Side-chain swaps in a nanobody designed against a bacterial DUF503 domain-containing protein

Target sequence: MIIGTLIMSIHIPASESLKGKRAVLRSPLTRTRNSFNVSIAEVDHLDKWQRATIGVACVNTDQKHANATLDKVVELWNRESDLQILDYDISLETIGLEWS

Starting nanobody sequence: QVQLQESGGGLVQAGGSLRLSCAASGNADNINRMGWYRQAPGKERELVASILPLGITNYADSVKGRFTISRDNAKNTVYLQMNSLKPEDTAVYYCAATLRGRRSFLGDREEAYQYWGQGTQVTVSS

In silico complex, binder last:
Amino acid sequence: MIIGTLIMSIHIPASESLKGKRAVLRSPLTRTRNSFNVSIAEVDHLDKWQRATIGVACVNTDQKHANATLDKVVELWNRESDLQILDYDISLETIGLEWS
Amino acid sequence: QVQLQESGGGLVQAGGSLRLSCAASGNADNINRMGWYRQAPGKERELVASILPLGITNYADSVKGRFTISRDNAKNTVYLQMNSLKPEDTAVYYCAATLRGRRSFLGDREEAYQYWGQGTQVTVSS
């Protein structure tokens, strides 16, 4: 079993409130959920007006597919004009299913 | 199982330019961040520049506006264009790469980089 994770550090330069941040994040969050078989949420900086940390997770049996999916998520977020990706990292972890 | 090979170092006069290249070979499919570090004699190794696959860059303050990092993902190759070189830029320049993996988002910390080249000497004469 493969668990893929993505963490994105986000800056939202024009946001002046938590409501403003949520409005900027709503579209890319919704499109990510609709376009990919992933779980996605804001996982840190929840009280910051101009910062967000976005976590993404997927389950797969194929490392190449998990990598490709998470790359496409980053590309989707990188195209957003109202936010900036400051940094991101992708991790793949193999979970054993065998017992001996 | 990833090998990094630097090229393009040498001797140049102050105000001159050099272009460094670093090609990755072997199992390079999972390379994420690539970058350049340098070490002058008697000093600690320091970040020069790094780049993520989508082109997000980071530069040391001492090189901003003079150096440009770029990468060709299809060739797994990173480049460092060094302009307006100064004697203070004299160092061994190392190519480095991270693989995809969770290291608590270490960013450009030296300990995040798993693969290192042999280094190439850059000497800037006055």
């Amino acid at each position: 079993m493969i668990i893929g994770t993505l963490i994105m550090s986000i800056h939202i330069p024009a946001s002046e409130s938590l409501k403003g941040k949520r409005a900027v994040l709503r579209s890319p969050l919704t499109r990510t959920r609709n376009s990919f078989n992933v779980s996605i949420a804001e996982v840190d900086h929840l009280d910051k007006w101009q910062r967000a940390t976005i976590g993404v997770a997927c389950v797969n049996t194929d490392q190449k597919h998990a990598n490709a999916t998470l790359d496409k998520v980053v590309e989707l977020w990188n195209r957003e004009s109202d936010l900036q990706i400051l940094d991101y990292d992708i991790s793949l972890e193999t979970i054993g299913l065998e017992w001996s | 199982q990833v090998q990094l090979q630097e090229s393009g170092g040498g001797l140049v006069q102050a105000g001159g330019s050099l272009r460094l290249s670093c090609a990755a070979s072997g199992n390079a499919d999972n390379i994420n961040r690539m970058g350049w570090y340098r070490q002058a004699p008697g000093k600690e190794r320091e970040l020069v520049a790094s780049i993520l696959p989508l082109g997000i860059t980071n530069y040391a303050d001492s090189v901003k506006g003079r150096f440009t990092i770029s990468r060709d993902n299809a060739k797994n190759t990173v480049y460092l264009q060094m302009n307006s070189l100064k004697p203070e830029d004299t160092a061994v320049y190392y190519c480095a790469a991270t693989l995809r993996g969770r290291r608590s988002f270490l960013g450009d910390r030296e300990e995040a980089y798993q693969y290192w080249g042999q280094g190439t000497q850059v000497t800037v004469s006055s």

The target site comprises strand residues I7 to S9, I85 to S91 and E93, and helix residues N67, V74 and N78. Numbering is sequential along each chain, with no antibody scheme. All structures and effects on binding are computational predictions, not measurements. Each mutant is made from, and compared with, the best design so far. That is initially the starting nanobody, which has no reliable pose on the target.

1. Swapping P to E at position 53 (CDR2) and G to L at position 101 (CDR3) lowers computed binding. Neither design docks convincingly, so contacts cannot explain the drop.

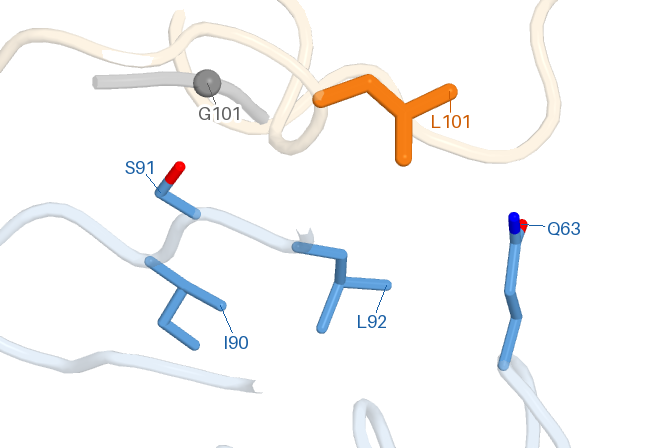
G to L at position 101 near target Q63 and I90 to L92, with old side chains gray, new ones orange and target residues blue. These views use one predicted model apiece and draw its polar contacts as dashes; only those that persist from model to model count as bonds in the text.

2. With G to L at position 101 alone, computed binding holds level and the pose remains uncertain. This suggests that E53 is the costly part of mutant 1. The starting design stays.

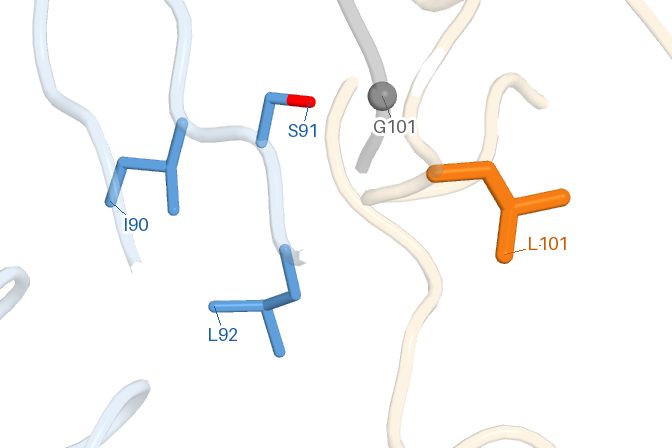
G to L at position 101, with target I90, S91 and L92.

3. Computed binding goes down with I to L at position 56 (CDR2) and F to N at position 105 (CDR3). One swap reshapes a hydrophobic side chain and the other replaces a ring with an amide, but no trustworthy pose tells their effects apart.

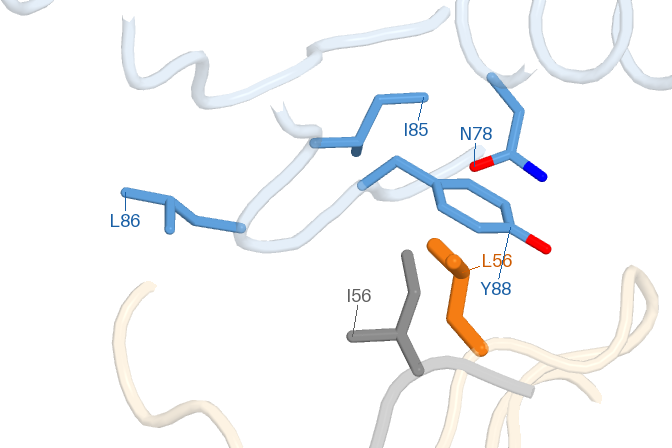
I to L at position 56, with target N78, I85, L86 and Y88.

4. Changing N to Y at position 32 (CDR1) reduces computed binding. The small amide seems preferable to a bulky ring, though there are no dependable contacts to show why.

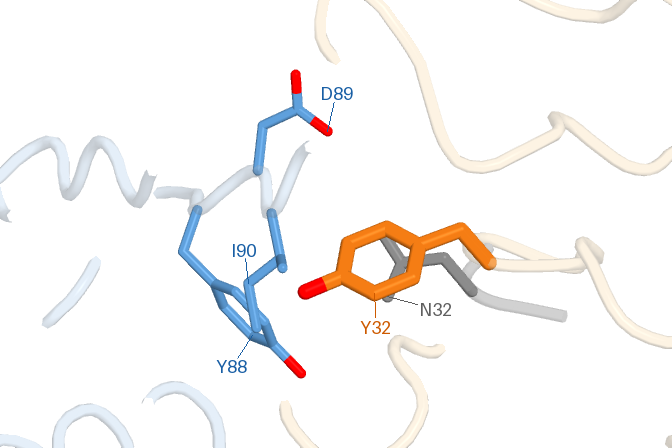
N to Y at position 32, with target Y88, D89 and I90.

5. The pair I to V at position 56 and R to Y at position 102 (CDR3) sends computed binding down. The mutant loses a methyl group and a positive charge, and its placement is still unresolved.

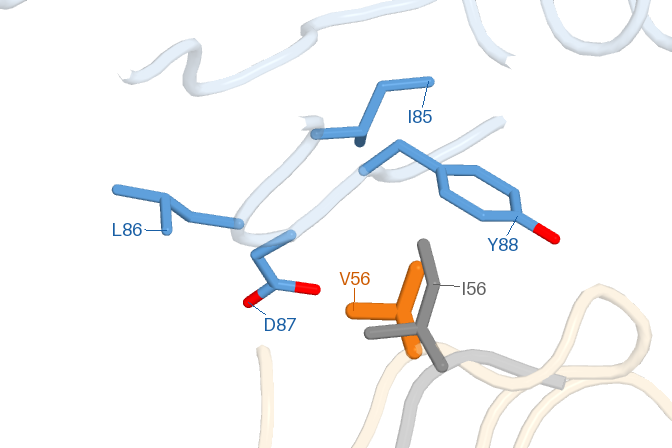
I to V at position 56, with target I85 to Y88.

6. Swapping G to Y at position 101 and G to A at position 107 leaves computed binding about the same. Giving these CDR3 glycines side chains does not settle the pose, and neither swap is kept.

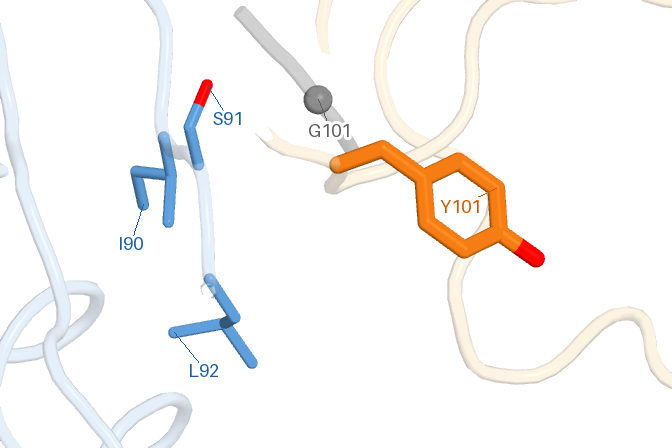
G to Y at position 101, with target I90, S91 and L92.

7. For R to N at position 33 (CDR1) with L to K at position 54 (CDR2), computed binding falls. A positive charge leaves one loop and appears in another, again without a credible pose to interpret.

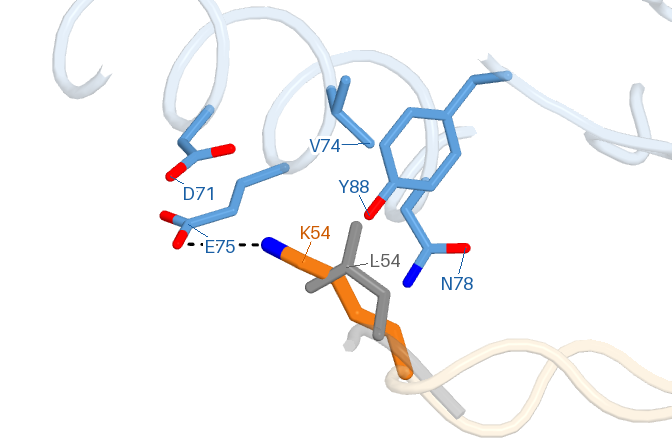
L to K at position 54, with target D71, V74, E75, N78 and Y88.

8. Swapping L to A at position 54 and L to Q at position 106 (CDR3) raises computed binding, and a definite pose emerges. Nanobody A54 rests against target Y88 and hydrogen-bonds through its backbone to target N78 and Y88, while nanobody Q106 only grazes target D89. The small alanine may let CDR2 approach closely, although either swap could account for the gain. Both are carried forward.

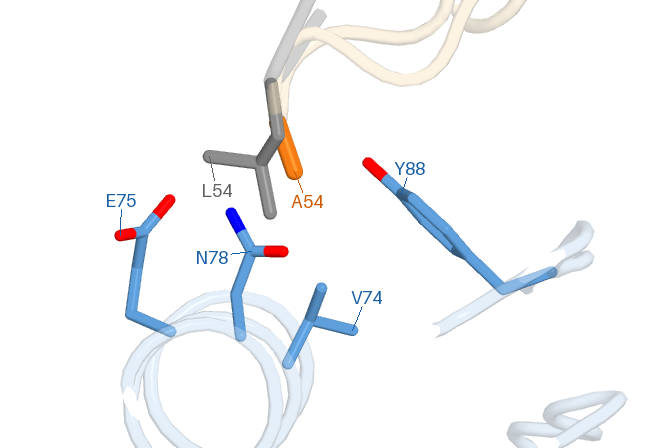
L to A at position 54, with target V74, E75, N78 and Y88.

9. Computed binding drops sharply with R to E at position 33 and L to T at position 52 (CDR2), and the pose dissolves. In the best design so far, R33 forms a salt bridge with target D87 and L52 lies against target Y88. Glutamate would face a like charge, and threonine offers the ring less hydrophobic surface, so both may contribute.

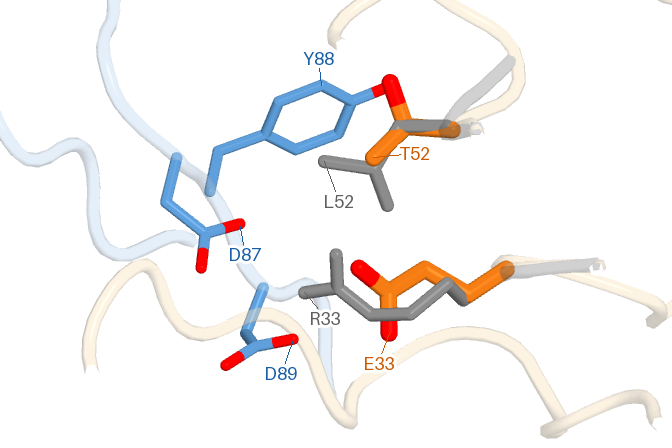
R to E at position 33 and L to T at position 52, laid onto the earlier design's pose, with target D87, Y88 and D89.

10. Combining L to F at position 52 with G to S at position 101 takes computed binding far down. With no reliable pose, the contact of L52 with target Y88 and the backbone hydrogen bond from G101 to target S91 are gone. Both replacements are larger and might crowd the target strand.

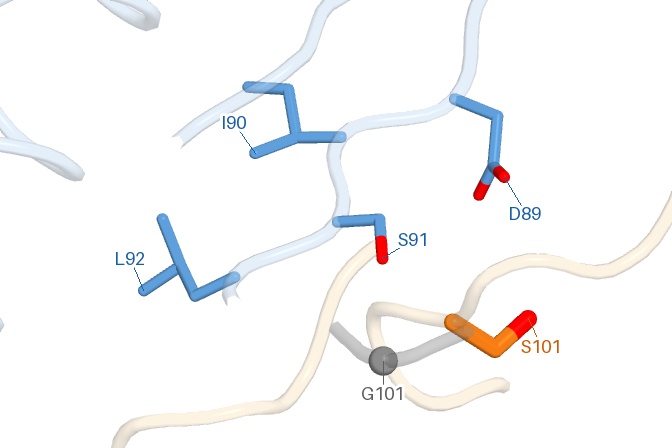
G to S at position 101, with target D89 to L92.

11. Swapping A to E at position 54 and F to L at position 105 causes a large fall in computed binding. Before the swaps, A54 meets target N78 and Y88, and F105 lies on target I7 and D89; afterwards the nanobody cannot be placed. A long, charged side chain may not fit where alanine sits so close, but the swaps are not separated here.

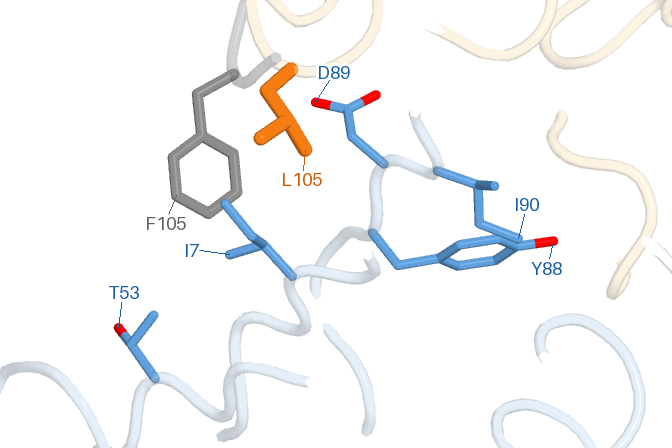
F to L at position 105, laid onto the earlier design's pose, with target I7, T53 and Y88 to I90.

12. With R to M at position 100 and R to S at position 103, both in CDR3, computed binding goes down and the pose becomes uncertain. R100 otherwise hydrogen-bonds to target N67, pairs with target D71 and leans on target I90, whereas R103 just brushes target S91. Methionine cannot make the salt bridge, and losing both positive charges may hurt on this acidic surface.

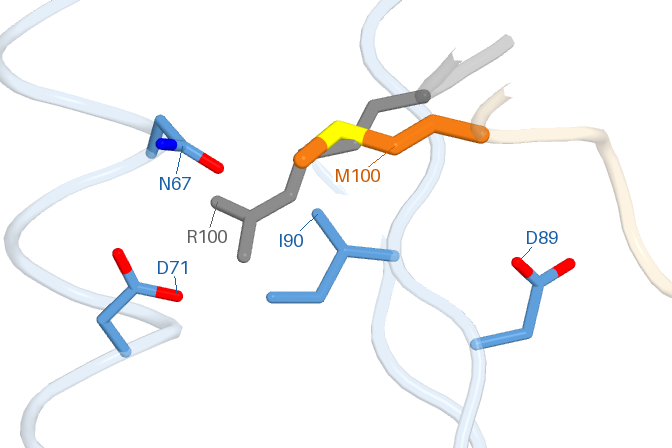
R to M at position 100, with target N67, D71, D89 and I90.

13. The single swap I to N at position 56 sends computed binding sharply up. Isoleucine lies against target I85 and Y88, whereas asparagine hydrogen-bonds to target N78, and the pose shifts. Nanobody N32 gains a hydrogen bond to the backbone of target Y88. The G101 backbone trades target S91 for D89 and the backbone of I90, and nanobody N30 lets go of target N67. A compact amide facing the helix apparently lets the other loops align better along the strand. This becomes the best design so far.

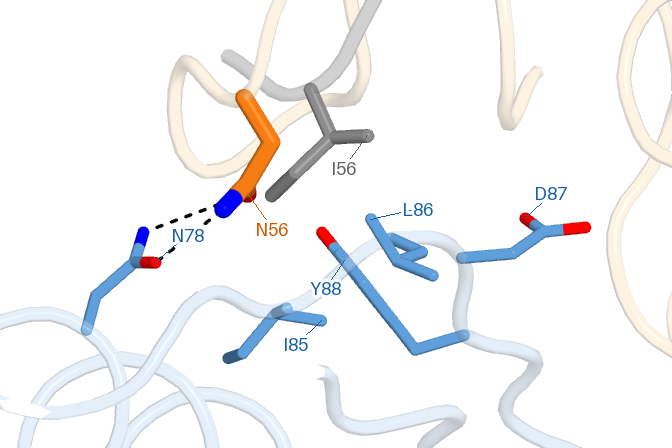
I to N at position 56, with target N78 and I85 to Y88.

14. Computed binding falls steeply on swapping N to H at position 56 and S to F at position 104 (CDR3). No dependable pose remains to support the hydrogen bond to target N78 or the light touch of S104 on target I7 and D89. Histidine may not reproduce the amide's geometry, or phenylalanine may be too bulky.

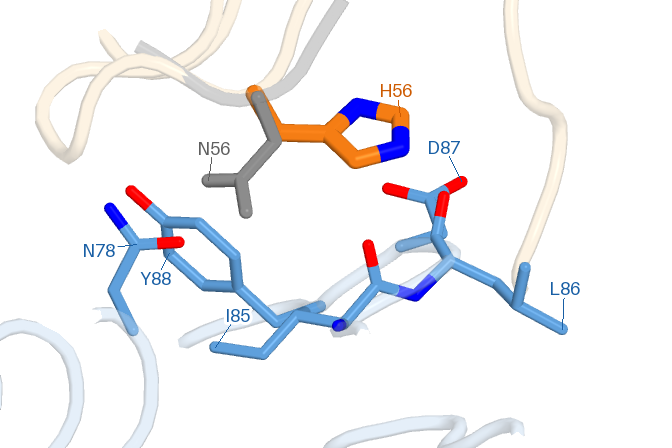
N to H at position 56, with target N78 and I85 to Y88.

15. Pairing L to F at position 52 with S to N at position 104 greatly lowers computed binding. F52 still covers target D87 and Y88, but N104 has no lasting contact. Nanobody A54 picks up target V74, while F105 moves off target M8, S9 and T53 and onto D89. Either swap could be unseating CDR3 from this patch.

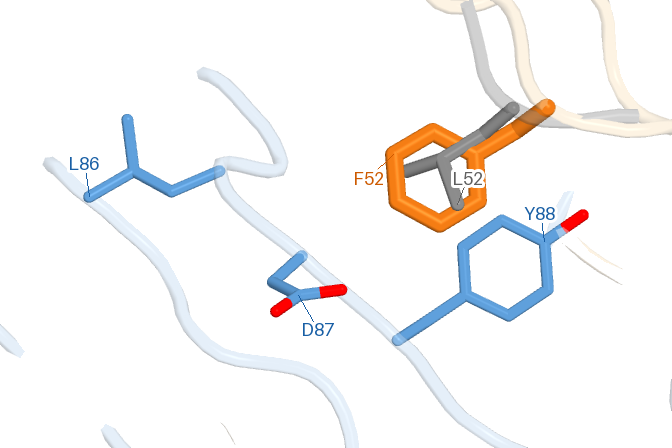
L to F at position 52, with target L86, D87 and Y88.

16. Changing P to G at position 53 makes no real difference to computed binding. Both residues only skim target Y88, so the proline ring seems to add little to the interface. P53 is retained.

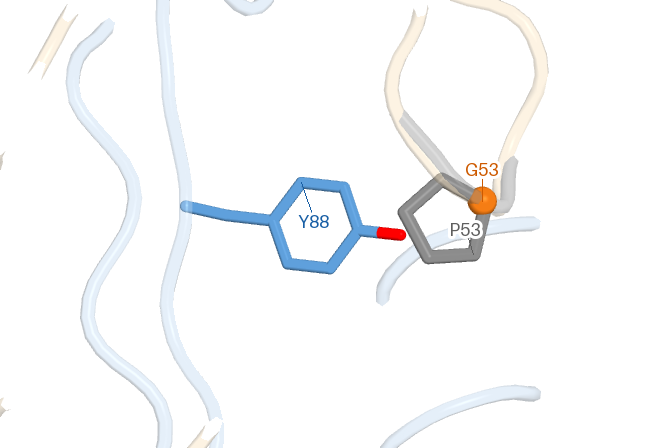
P to G at position 53, with target Y88.

17. With L to I at position 52 and R to Y at position 102, computed binding plunges and the pose is no longer defined. In the best design so far, L52 covers target D87 and Y88, and the R102 backbone hydrogen-bonds to target D89. Isoleucine branches nearer the backbone and may fit poorly, while tyrosine removes a positive charge near an aspartate. Neither swap is tested alone.

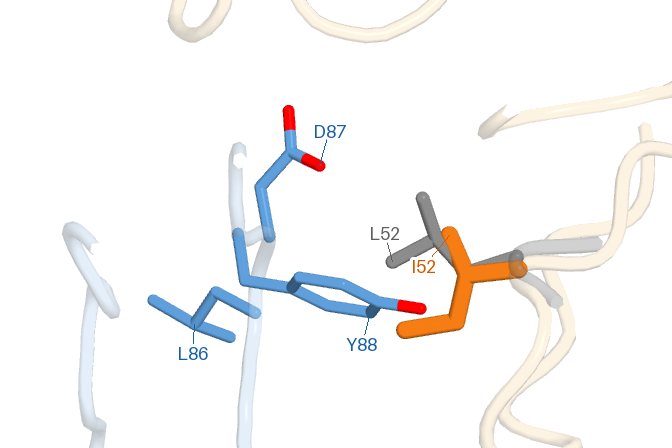
L to I at position 52, with target L86, D87 and Y88.

18. Swapping T to I at position 98 (CDR3) and F to L at position 105 increases computed binding. Position 98 has no persistent target contact either way, so any effect is presumably indirect. L105 keeps the phenylalanine's contacts with target I7, M8, S9, D87 and Y88 but not T53, and nanobody R100 loses its salt bridge to target D71. These contacts do not explain the gain. Leucine is evidently acceptable here, which casts suspicion on E54 in mutant 11, though that background differs. Both swaps are kept.

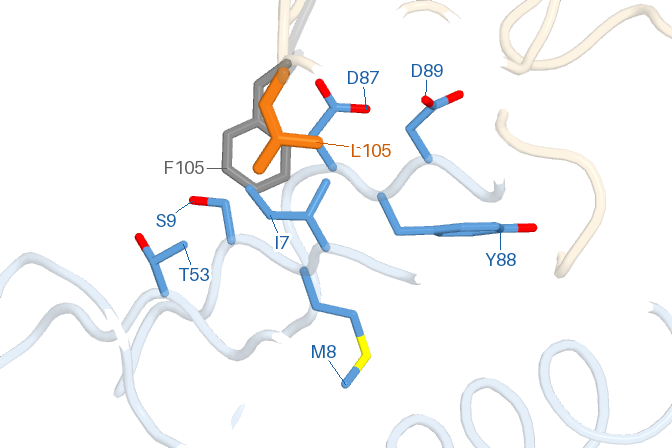
F to L at position 105, with target I7 to S9, T53 and D87 to D89.

The best design overall is mutant 18, which carries A54, N56, I98, L105 and Q106. Its computed binding is far above that of the start, and its interface is confidently predicted.

Final nanobody sequence: QVQLQESGGGLVQAGGSLRLSCAASGNADNINRMGWYRQAPGKERELVASILPAGNTNYADSVKGRFTISRDNAKNTVYLQMNSLKPEDTAVYYCAAILRGRRSLQGDREEAYQYWGQGTQVTVSS

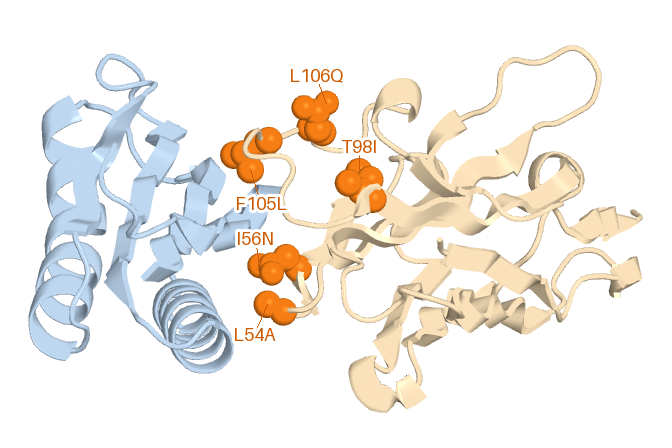
The final complex, with the target pale blue, the nanobody pale orange and side chains that differ from the start as orange spheres.

The predictions favor a binder that hydrogen-bonds along the target strand from L86 to S91. Nanobody N32 and R33 reach the target backbone at Y88 and L86, respectively. The CDR3 backbone engages target D89 through positions 101 to 103, I90 through G101, and D87 through Q106 and G107. Arginines suit the strand's acidic residues, with R33 pairing with target D87 and R103 with target E93, while R100 hydrogen-bonds to target N67.

Around target Y88, the models favor leucine at nanobody position 52 and a small residue at 54, with leucine or phenylalanine at 105 covering target I7 to S9. The clearest single gain comes from asparagine at 56, facing target N78. They disfavor tyrosine at 32 and, on the weaker evidence of paired swaps, replacing L52, placing charges at 54 or an acid at 53, enlarging S104, and removing the arginines at 33, 100, 102 or 103.